Q: What surface does this minibinder cover on the DUF2141 domain-containing protein from Verminephrobacter eiseniae?

Target: MHIRSNARLAALVLAAPALAQAADLTLEVKNVQGTSGQILVALFNKAEGFPHTYWKTGEVVATPGVVKFVFTGIPEGTYAATAFHDQDNNKKLRTNGLGIPTEPLAFSNNAIGRNGPPAFSDASFKFTGTPQTVTLTLK

Starting binder: QNKDFFFDKDYYEKRIKKILKLIAKLLKKIDKELYKKFKKLKKKILEKIEEFSEEEKEKIIDRLLKMLEELQQ

A: It covers strands bearing the target's F84, L105 and F107, and loops that include P51 to Y54 and R114 to P117. The binder meets them with its N-terminal loop and first and third helices. Every structure and outcome here is computed, and no binding has been measured.

Q: Is F6L+Y12H, in the binder's loop and first helix, predicted to undermine what the starting design does well?

A: Yes, it undermines it. Leucine keeps the phenylalanine's target neighbours, T82, F84, L93, L105 and F107. Histidine trades the tyrosine's contact with target G116 and P117 for a hydrogen bond to the N115 backbone. Either change could be responsible, and the start remains the working design.

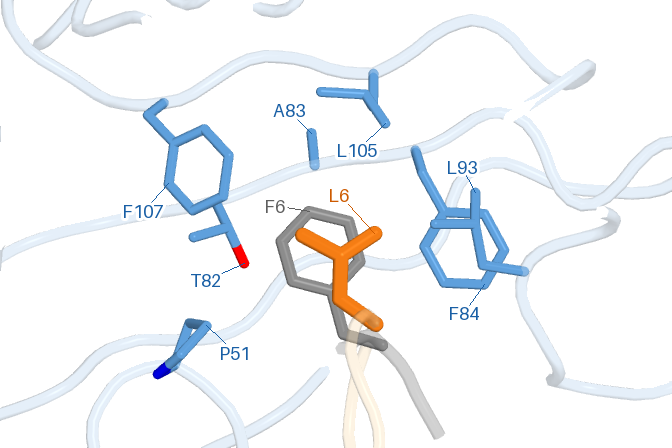
F6L near target F84, L93 and F107, with the old side chain gray, the new one orange and target residues blue. Throughout, dashed lines are the polar contacts of just the one model drawn; the discussion ignores those that don't recur across predictions.

Q: Does D4E+Y12E, in the same two segments, strengthen or weaken the modelled complex?

A: It weakens it greatly. Binder D4 only grazes target H52, while Y12 lies against G116 and P117. The mutant cannot be placed reliably, so its contacts are unknown and the two changes cannot be separated.

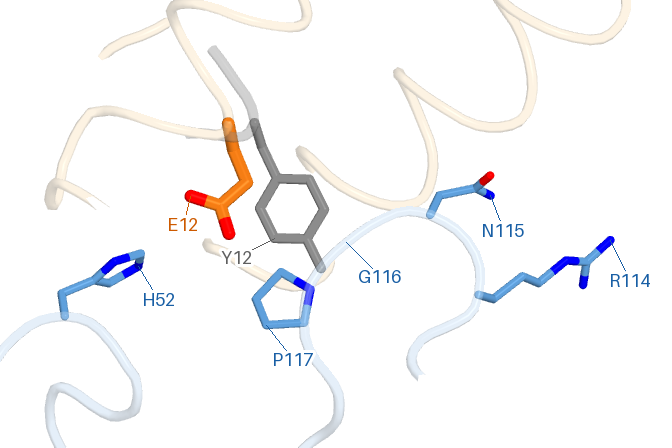
Y12E with target H52 and R114 to P117.

Q: Is the loop mutant F7L expected to retain less affinity than the working design?

A: Yes, much less. Leucine still touches target P51, L93 and P117 but loses P101, L105 and F107. New backbone hydrogen bonds to target H52 do not compensate, suggesting that this hydrophobic hollow needs the reach of the ring.

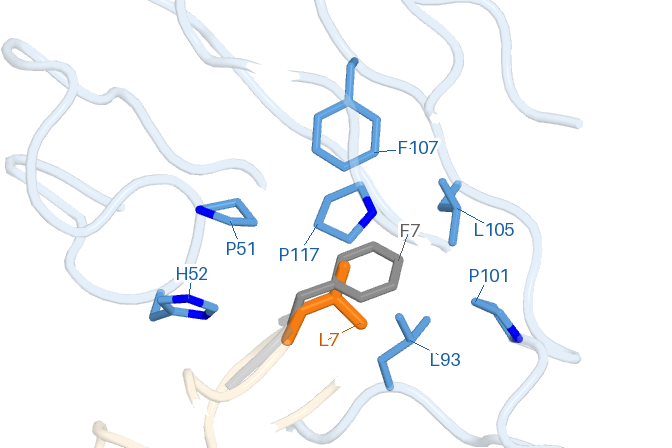
F7L among target P51, L93, P101, L105, F107 and P117.

Q: Does K3Y, near the binder's N-terminus, undermine the predicted binding?

A: Yes, it does. Tyrosine settles against target Y54, which lysine only brushes, but binder F6 loses L93 while gaining A83. The added aromatic contact may come at the cost of how the loop sits.

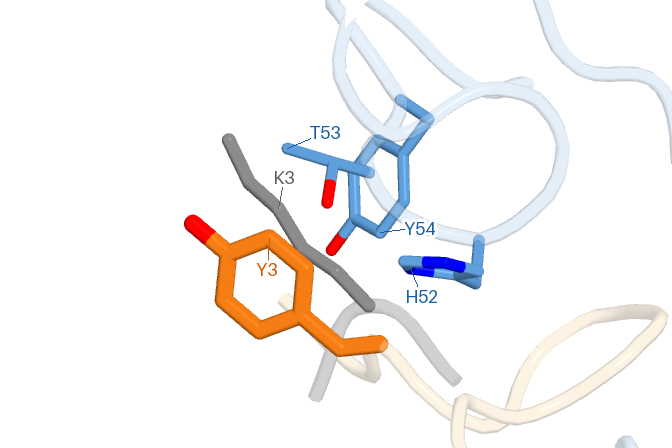
K3Y beside target H52, T53 and Y54.

Q: Does Y11L, in the first helix, strengthen or weaken the predicted complex?

A: It weakens it sharply. The tyrosine hydrogen-bonds to the backbone of target G99 and rests against P117. Leucine has neither ring nor hydroxyl, and either loss could matter, but the mutant's position is too uncertain to tell.

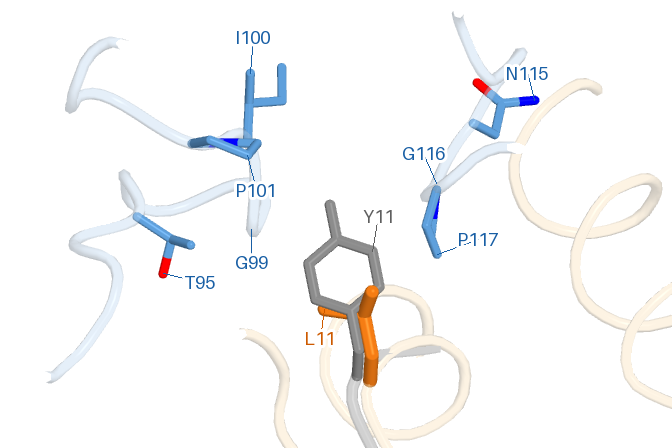
Y11L with target G99, P101 and P117.

Q: Does the loop mutant K3W retain less predicted affinity?

A: Yes, it retains less. Where lysine skims target Y54, tryptophan's backbone hydrogen-bonds to it, and the residue also reaches T57 and K91. However, binder F6 loses target L105 and F107, and binder K66 nears the like-charged target R114. Both aromatics at position 3 seem to unsettle F6.

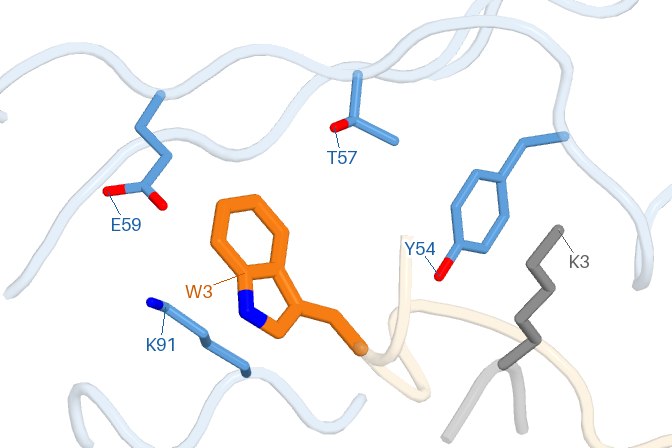
K3W with target Y54, T57 and K91, the old binder overlaid on the new pose.

Q: Is D8P+D62S, in the loop and third helix, expected to undermine the working design?

A: No, it builds on it, and this mutant becomes the working design. Binder D8 hardly meets target H52, whereas proline makes a backbone hydrogen bond to it and may stiffen the loop. Serine gives up the aspartate's salt bridge to target R114. Neither change appears alone, so the credit cannot be assigned.

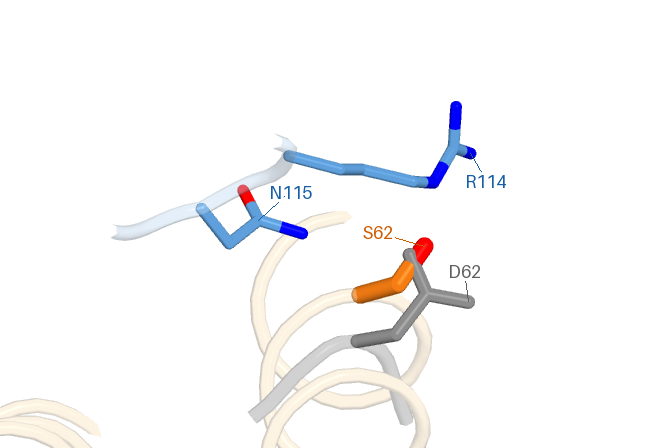
D62S beside target R114 and N115.

Q: Does K9Y, in the loop, strengthen or weaken the modelled complex?

A: It does neither, and is not kept. Tyrosine preserves the lysine's contact with target H52 and adds a hydrogen bond to T53. Meanwhile binder F5 gains target A42 but loses K91 and its backbone bond to L93. The gains and losses may cancel.

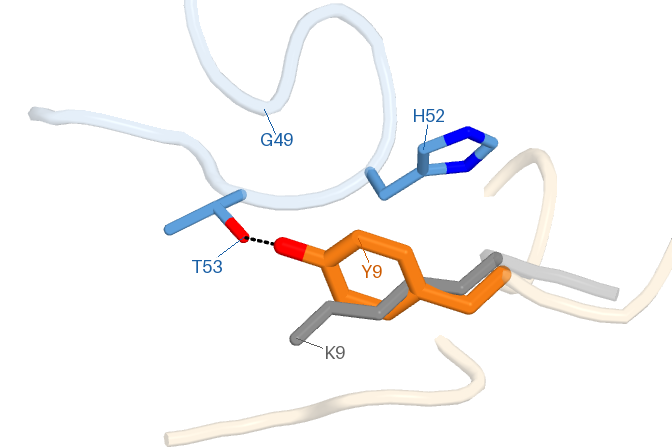
K9Y near target G49, H52 and T53.

Q: Is K9A, at the same position, predicted to retain less affinity?

A: No, it holds more, and joins the working design. Alanine still touches target H52, so a long side chain seems unnecessary. Binder Q1 gains target Y54, and F5 gains A42 and H52 while losing K91 and its bond to L93. Much of that shift also occurs with tyrosine, so the contacts explain the gain only partly.

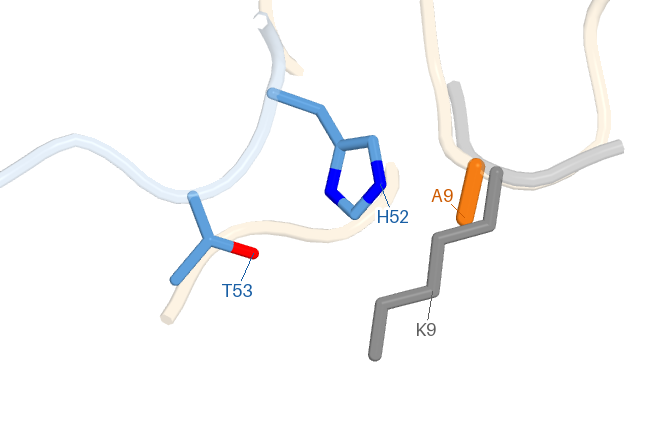
K9A beside target H52 and T53.

Q: Does F7M+Y11W, spanning the loop and first helix, undermine the modelled binding?

A: Yes, severely. Methionine loses the phenylalanine's contacts with target P101, L105 and G116. Tryptophan lies along target N115 to P117 but lacks the tyrosine's hydrogen bond to G99. Both losses are plausible causes, and their shares are unknown.

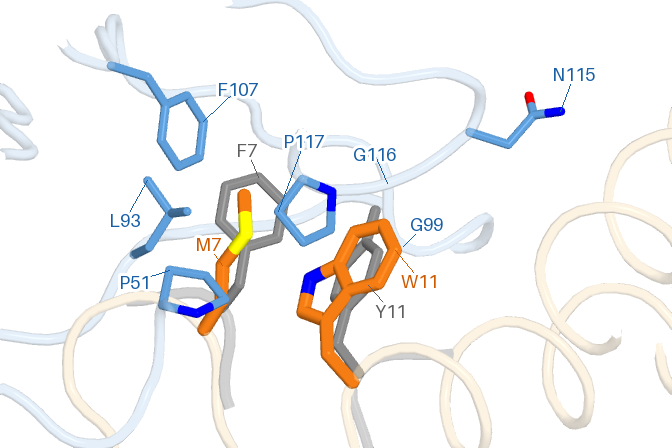
F7M+Y11W with target P51, L93, G99, F107 and P117.

Q: Does Y12E alone, in the first helix, strengthen or weaken the predicted complex?

A: It weakens it substantially. Glutamate hydrogen-bonds to target H52 and leaves G116 and P117, a patch probably better suited to a flat ring than to a charge. This change could account for the earlier D4E+Y12E result, although D4E's own effect stays unknown.

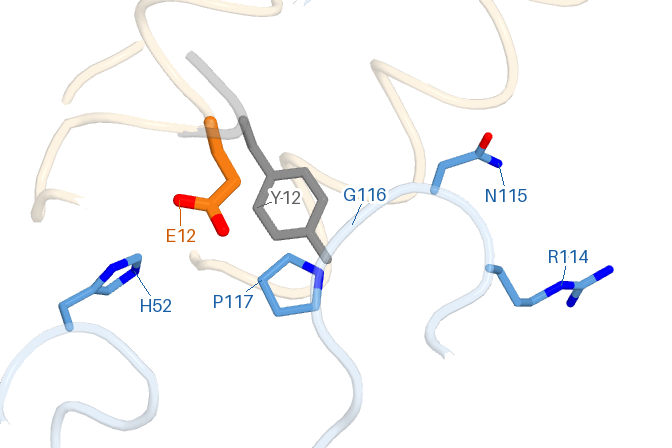
Y12E shown with target H52, G116 and P117.

Q: Is the loop mutant F6A expected to retain less affinity?

A: Yes, far less. The phenylalanine nestles among target P51, T82, F84, L93, L105 and F107. Alanine loses them all and touches H52 and Y54 instead. A methyl group is presumably too small to anchor the loop there.

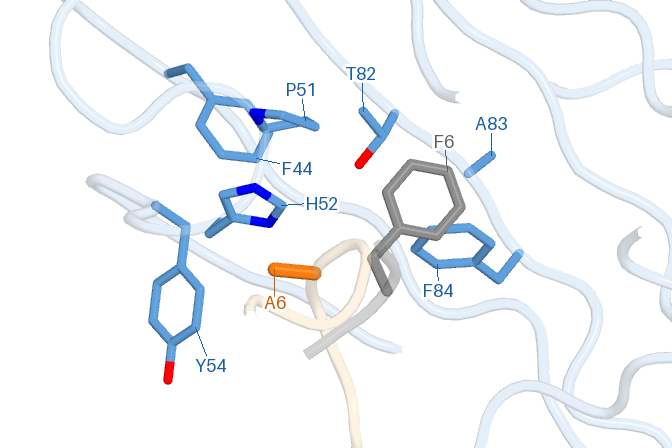
F6A with target P51, H52, Y54, T82 and F84.

Q: Is F6V predicted to undermine the working design?

A: Yes, heavily. Valine keeps target T82, F84 and L93 but misses P51, L105 and F107. Hydrophobicity alone appears insufficient when the side chain is this short.

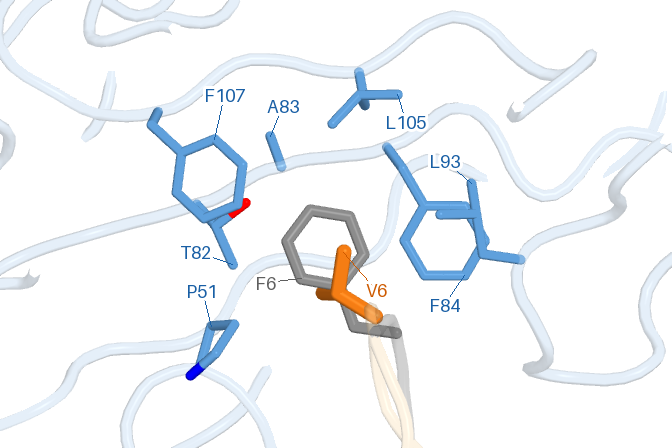
F6V among target T82, F84, L93, L105 and F107.

Q: Does F6W strengthen or weaken the computed complex?

A: It weakens it, though less than alanine or valine. Of the phenylalanine's target partners, tryptophan keeps only F84, and binder F5 loses target A42 and H52. The larger ring probably fits poorly, but the contacts do not explain the milder penalty.

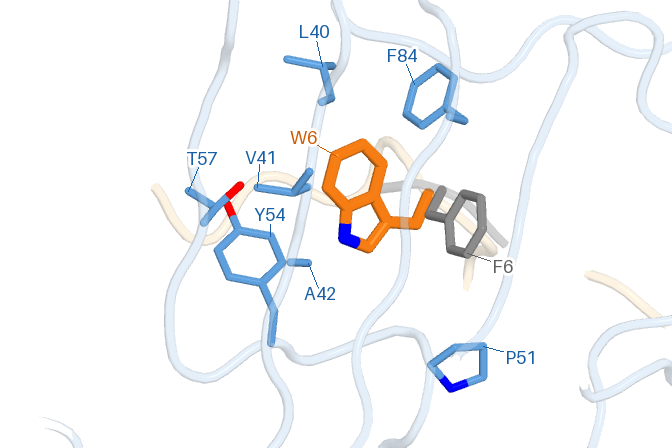
F6W with target A42, P51, Y54 and F84.

Q: Does K18L, in the first helix, retain less predicted affinity?

A: No, it holds more, and is carried forward. In the working design, lysine hydrogen-bonds to target T95 and touches G97, whereas leucine only skims G97 to G99. These contacts do not explain the gain, though leucine may favor the helix or spare the cost of shielding a charge from water.

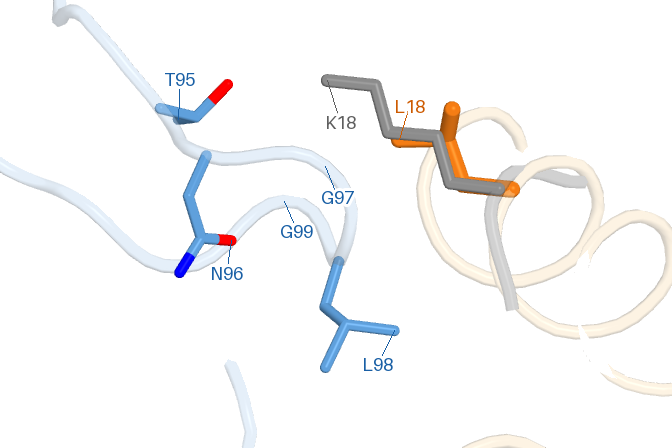
K18L beside target T95 to G99.

Q: Is F7Q+P8L, in the loop, expected to undermine the working design?

A: Yes, drastically. Polar glutamine replaces the ring held among target P51, L93, P101, L105, F107 and P117, while leucine replaces a proline that now only brushes H52. No dependable binding position emerges. F7L makes the lost ring a likely cause, but P8L may contribute.

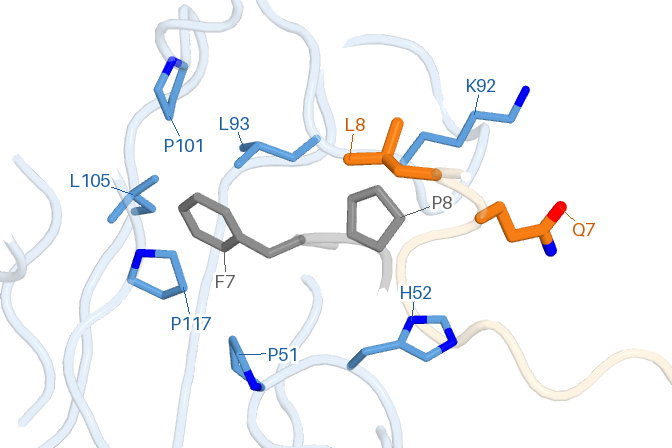
F7Q+P8L with target P51, H52, L93 and P117, the mutant overlaid on the earlier design's pose.

Q: Which design comes out best overall?

A: The one carrying D8P+K9A+K18L+D62S, which is predicted to bind far better than the start, with a confidently modelled interface.

Final binder: QNKDFFFPADYYEKRIKLILKLIAKLLKKIDKELYKKFKKLKKKILEKIEEFSEEEKEKIISRLLKMLEELQQ

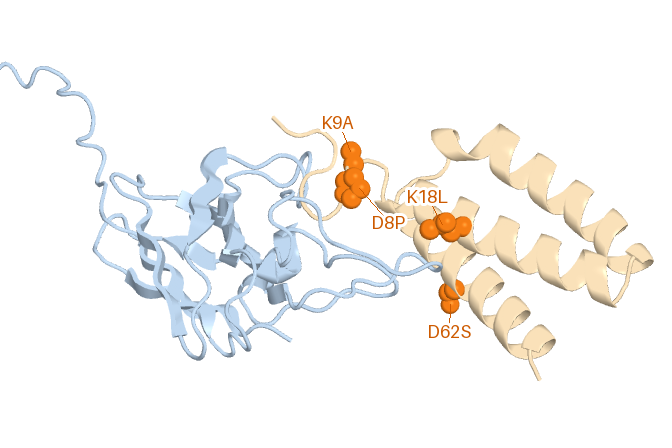
The final complex, with the target pale blue, the binder pale orange and side chains that differ from the start as orange spheres.

Q: What does this target want from a binder?

A: The predictions favor phenylalanines at binder positions 6 and 7, filling the hydrophobic surface around target P51, F84, L93, L105 and F107. They also favor tyrosine at 11, bonded to the target's G99 backbone, and tyrosine at 12, against G116. Binder F5 covers target Y54 and F84, R15 bonds to the L98 and N115 backbones, and E58 pairs with R114, though none of these is varied.

At the margins, they favor alanine at binder position 9, leucine at 18, and proline at 8 together with serine at 62. They disfavor shrinking either anchoring phenylalanine, tryptophan at 6, leucine at 11, glutamate at 12 and bulky aromatics at 3. Extra hydrogen bonds at the edge do not appear to repay a disturbed aromatic core.